The binding site on the sortase of Amedibacillus dolichus posed a mixed chemical problem. Its strands, loops and helical stretch set hydrophobic side chains among polar and charged groups, so a binder had to cover the greasy patches while giving a partner to any polar group it cut off from water.

Target sequence: MNVILHWKKGDLFYIHVLDEIYAYKVDQIDIILPDEISLYLQTEADKDWITLMTCMPYGVNTHRLLVRGERTL

Starting nanobody: QWQLVESGGGLVQAGGSLRLSCTASGRIDSILSAGWYRQTAGNEREWVAYINSRGRTKYADSVKGRFTISRDNAKNTVYLQMNSLKPEDTAVYYCAAYLLLGYSSIYAVFRFSWGQGTPVTVSS

All structures and binding outcomes described here came from computation rather than measurement. Residues are numbered sequentially along each chain, not by an antibody scheme. Each candidate was built on and compared with the reference, meaning the best design up to that point.

The first candidate combined I106L and R111Y in CDR3. The binder's I106 had rested on target T54 and hydrogen-bonded to it through the backbone, while R111 had formed a salt bridge with target D48 and touched I50. The computed call was that binding went down. No reliable pose emerged. Losing the charge pair was a plausible cost, but the two mutations could not be separated.

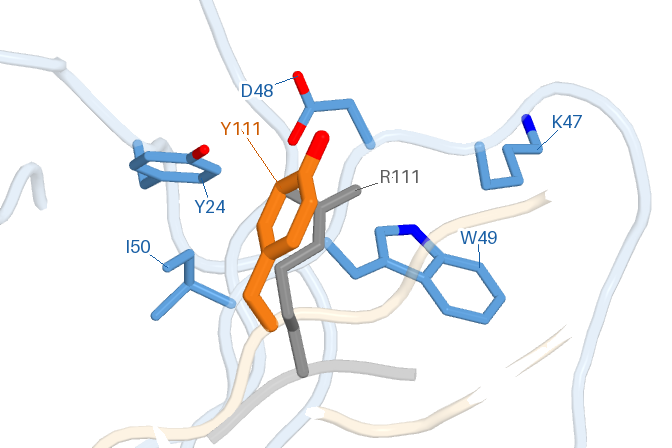
R111Y is shown near target Y24, K47, D48, W49 and I50, with the old side chain gray, the new one orange and target residues blue. Throughout, dashed lines are the polar contacts of just the one model drawn; the discussion ignores those that don't recur across predictions.

I106Y changed only the isoleucine that lay against target T54. There was reason to expect weaker binding. The complex could not be modelled with confidence, so the idea that a ring was too bulky here remained a guess.

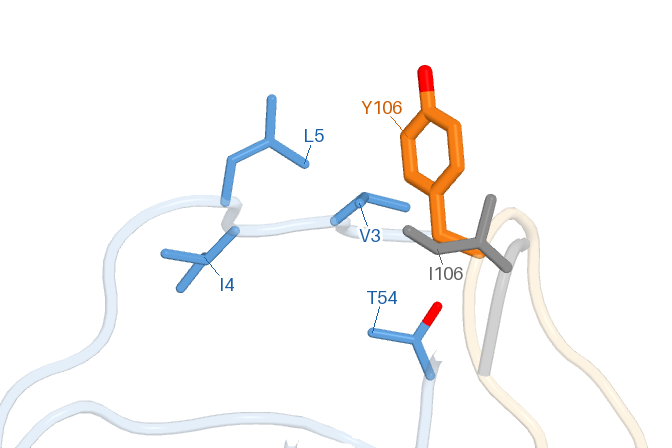
I106Y is shown with target V3, I4, L5 and T54.

L32Y replaced a CDR1 leucine that had no lasting contact with the target. Predictions suggested that it rendered the nanobody a more potent binder, and it was carried forward. Y32 packed against I37 in the target's helix, probably because the longer side chain reached a surface that leucine could not. Elsewhere, binder V109 gained contact with target I15, while framework W2 lost target I15, Y22 and I50.

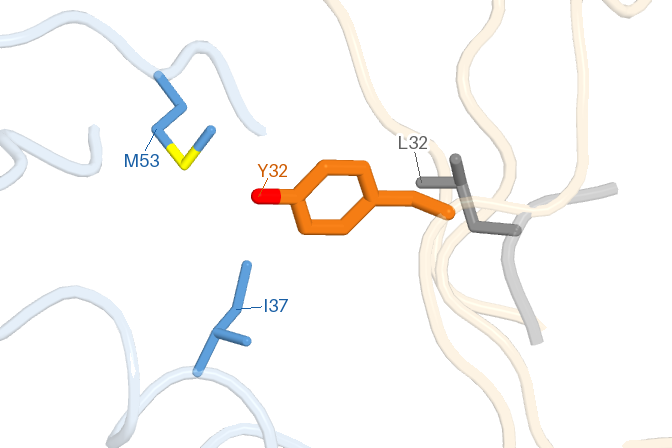
L32Y is shown with target I37 and M53.

L101F enlarged a CDR3 leucine that only grazed target I50. Its predicted association was strongly disfavored relative to the reference. No dependable pose was found, and so slight an original contact did not explain so large a loss.

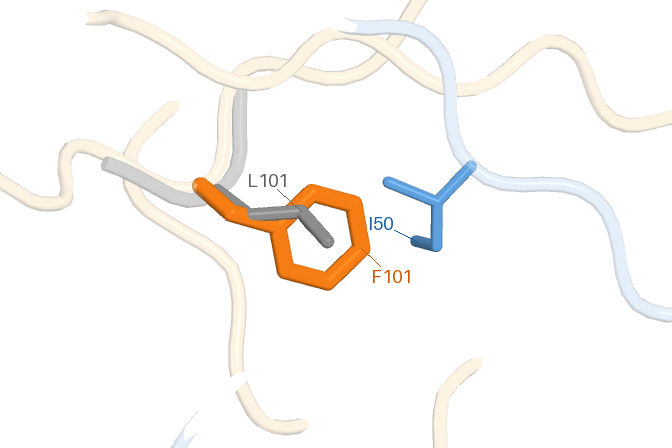
L101F, laid onto the earlier design's pose, is shown with target I50.

F112L removed a CDR3 ring that lay against target Q42. In the modelling, this candidate performed about on par with the reference, which stayed in place. The leucine touched target L41 instead, apparently trading one modest contact for another.

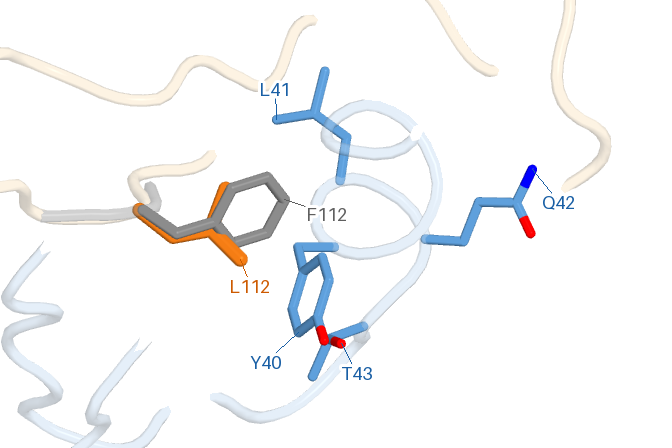
F112L is shown with target Y40, L41, Q42 and T43.

Y107T shortened a CDR3 tyrosine that hydrogen-bonded to target W7 and the I4 backbone and packed against W7, L52, M53 and T54. The result was a predicted loss of affinity. Threonine kept the L52 contact and hydrogen-bonded to T54, but was probably too small to replace the ring. Binder I106 also lost its backbone bond to target T54, and V109 its contact with target I15.

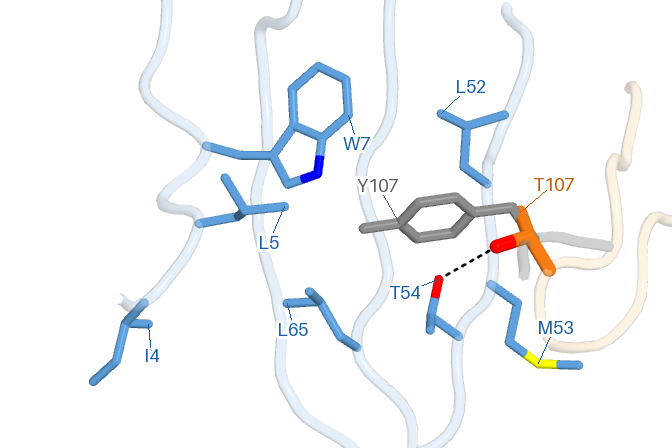
Y107T is shown with target I4, W7, L52, M53 and T54.

Y107S and R111I together altered that same tyrosine and the arginine paired with target D48. Here the computed call was that binding fell steeply. No trustworthy pose resulted. Removing both an aromatic anchor and a salt bridge was the likely cause, with the share of each unknown.

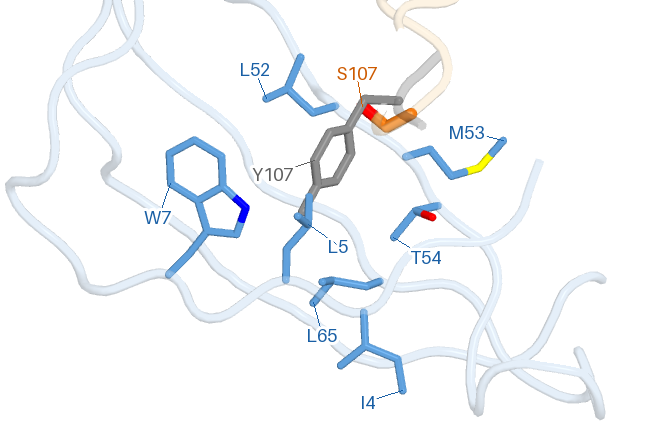
Y107S is shown with target I4, W7, L52, M53 and T54.

I106L came next with R111M. In the reference, I106 touched target V3 and T54 and made its backbone bond to T54, while R111 paired with target D48. There was reason to expect much weaker binding, and the binder could not be placed reliably. Methionine offered length without charge, which may have mattered beside D48, although the leucine could also have contributed.

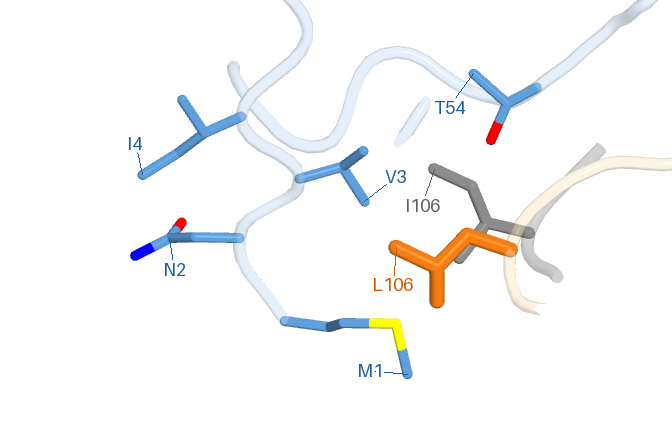
I106L is shown with target M1, N2, V3, I4 and T54.

F112A cut the side chain lying against target Q42 down to a methyl group. It was predicted to leave the nanobody about equally potent at binding, and it was not adopted. Alanine touched target T43, while binder V109 lost target I15. Taken with F112L, this suggested that the ring contributed little.

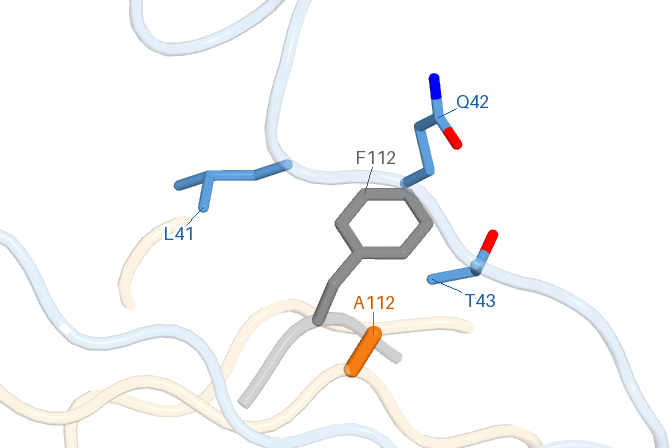
F112A is shown with target L41, Q42 and T43.

Y98V and F110N replaced two CDR3 aromatics. Y98 had leaned on target I37, and F110 had covered target M53 while pairing backbone to backbone with T51. Modelled association was heavily disfavored relative to the reference. With no secure pose to inspect, lost hydrophobic cover was a reasonable inference, but neither mutation could be singled out.

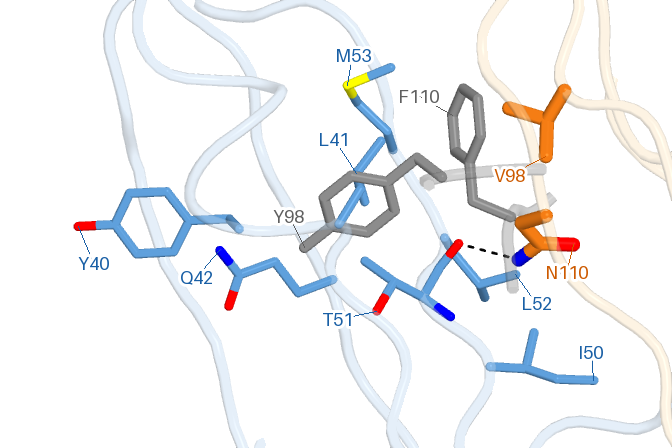
F110N and Y98V are shown with target Y40, L41, Q42, I50, T51, L52 and M53.

Y107F removed just the hydroxyl from the tyrosine that hydrogen-bonded to target W7 and the I4 backbone. This candidate performed worse than the reference in the predictions. The ring still packed against target W7, L52, M53 and T54, and touched I4, but both hydrogen bonds were gone, as was the packing of binder I106 on T54. The pocket appeared to need the hydroxyl as well as the ring.

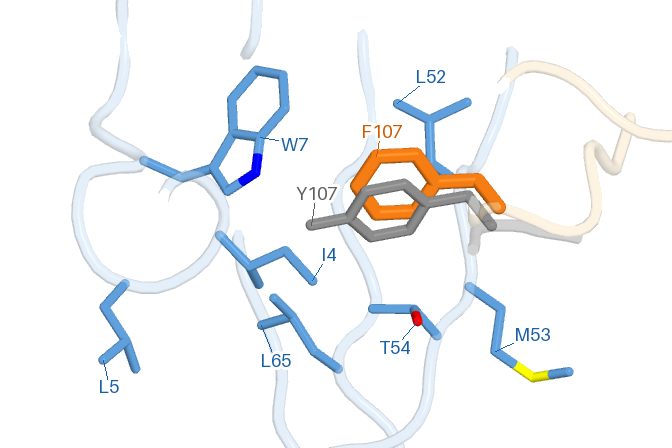
Y107F is shown with target I4, W7, L52, M53 and T54.

A108Y enlarged a CDR3 alanine whose only contact was a backbone-to-backbone hydrogen bond with target M53. It gave a predicted gain in affinity and joined Y32 in the reference. The tyrosine kept that bond and added packing against M53. Methionine sits well against aromatic rings, which probably explained the benefit.

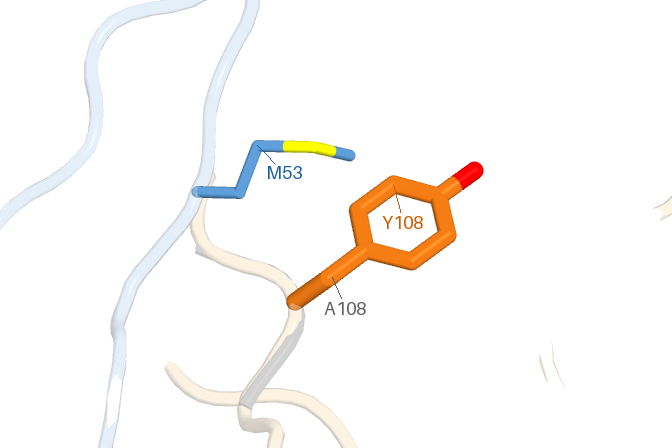
A108Y is shown with target M53.

Y98H and V109I changed the CDR3 tyrosine resting on target I37 and L41 and the valine touching target I15 and L52. The computed call was that binding went down. I109 kept both partners, whereas H98 only brushed target I37 and Y40. A smaller, more polar ring may have suited the hydrophobic helix poorly, though an effect of the isoleucine was not excluded.

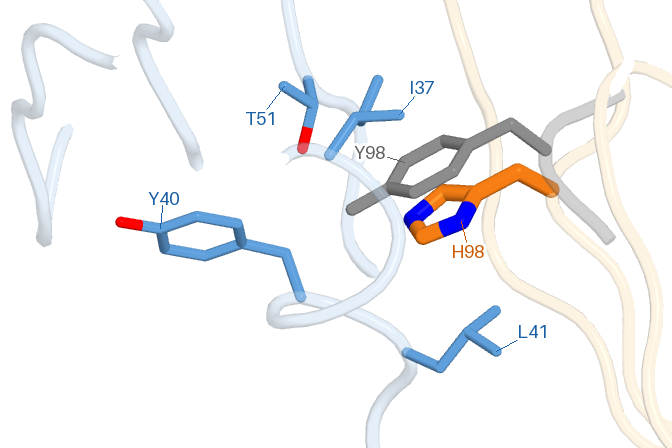
Y98H is shown with target I37, Y40, L41 and T51.

S105I and F110Y altered a CDR3 serine with no stable contact and the phenylalanine that engaged target T51 and M53. There was reason to expect far weaker binding. I105 found no steady partner, and Y110 kept the old contacts. Binder R54 gained a salt bridge with target D35, while I106 lost its packing on target T54. These small shifts did not account for the size of the drop.

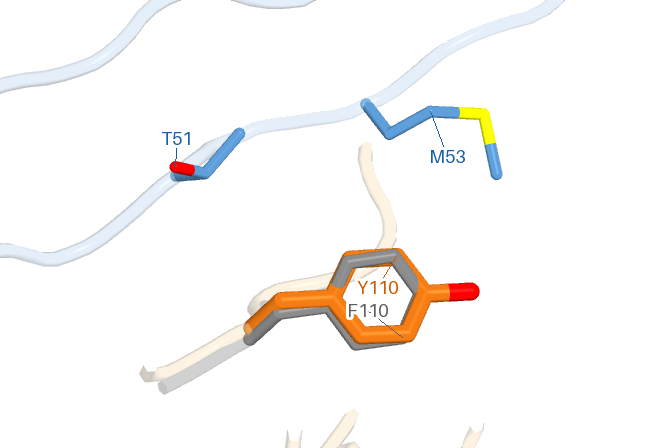
F110Y is shown with target T51 and M53.

Y98I and S104Q changed the tyrosine on target I37 and L41 and another CDR3 serine without a steady partner. The pair was predicted to make the nanobody a more potent binder, and both were carried forward. I98 packed against target S38 and L41, while Q104 hydrogen-bonded to the backbone of target Y14 and H16 and touched I15. Binder F110 gained target L41, while binder Y50 and W114 lost their packing on target S38 and Q42, respectively. The glutamine's reach, a better fit at the helix, or both could have been responsible.

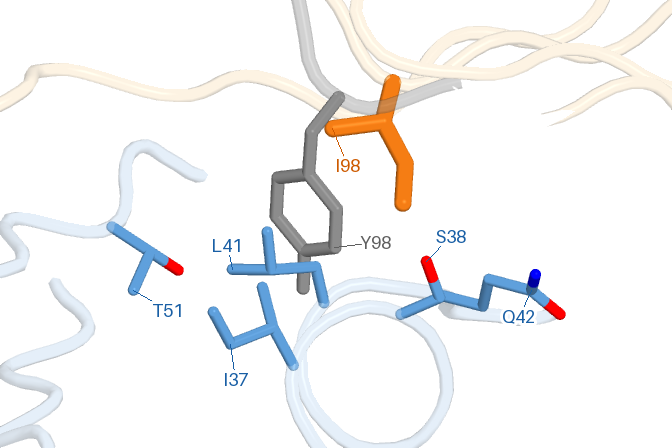
Y98I is shown with target I37, S38, L41, Q42 and T51.

R111K was combined with F112L. Besides pairing with target D48, R111 had hydrogen-bonded to the W49 backbone and touched I50, and F112 had lain against target Q42 and T43. Predicted association was strongly disfavored relative to the reference. Lysine kept only the salt bridge, leucine kept both contacts, and binder W114 lost its hydrogen bond to the backbone of target T43. Because F112L alone had been about neutral on an earlier reference, the loss of arginine's extra contacts seemed the likelier cause.

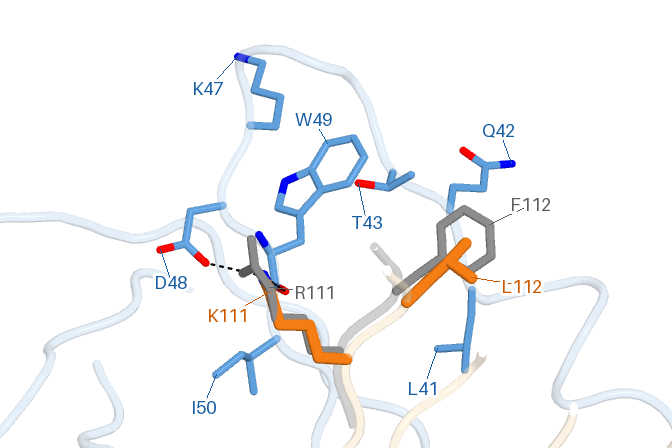
R111K and F112L are shown with target Q42, T43, D48, W49 and I50.

The best design of the series carried L32Y, Y98I, S104Q and A108Y. It had a confidently modelled interface and was predicted to bind far better than the start.

Final nanobody: QWQLVESGGGLVQAGGSLRLSCTASGRIDSIYSAGWYRQTAGNEREWVAYINSRGRTKYADSVKGRFTISRDNAKNTVYLQMNSLKPEDTAVYYCAAILLLGYQSIYYVFRFSWGQGTPVTVSS

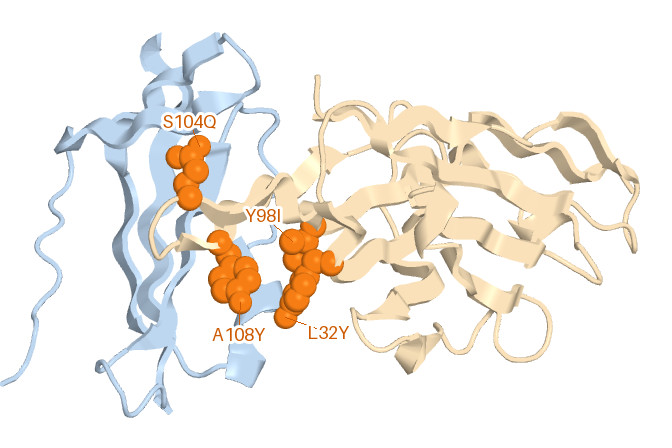
The whole final complex is shown with the target pale blue, the binder pale orange and the side chains that differ from the start as orange spheres.

Overall, the predictions favored a CDR3 whose backbone at 106, 108 and 110 hydrogen-bonded along the target strand from T51 to T54. On that footing they favored isoleucine at binder position 106, tyrosine at 107 for both ring and hydroxyl, aromatic cover of target M53 from Y108 and F110, and arginine at 111 beside target D48. At the edges, they favored tyrosine at 32 against the target's helix and, as a pair, a hydrophobic isoleucine at 98 with a hydrogen-bonding glutamine at 104. Position 112 tolerated smaller side chains. The predictions argued against aromatic rings at 101 or 106 and against trimming Y107. Every candidate that replaced F110 or R111 also fell behind, even with similar chemistry, although each carried a second mutation.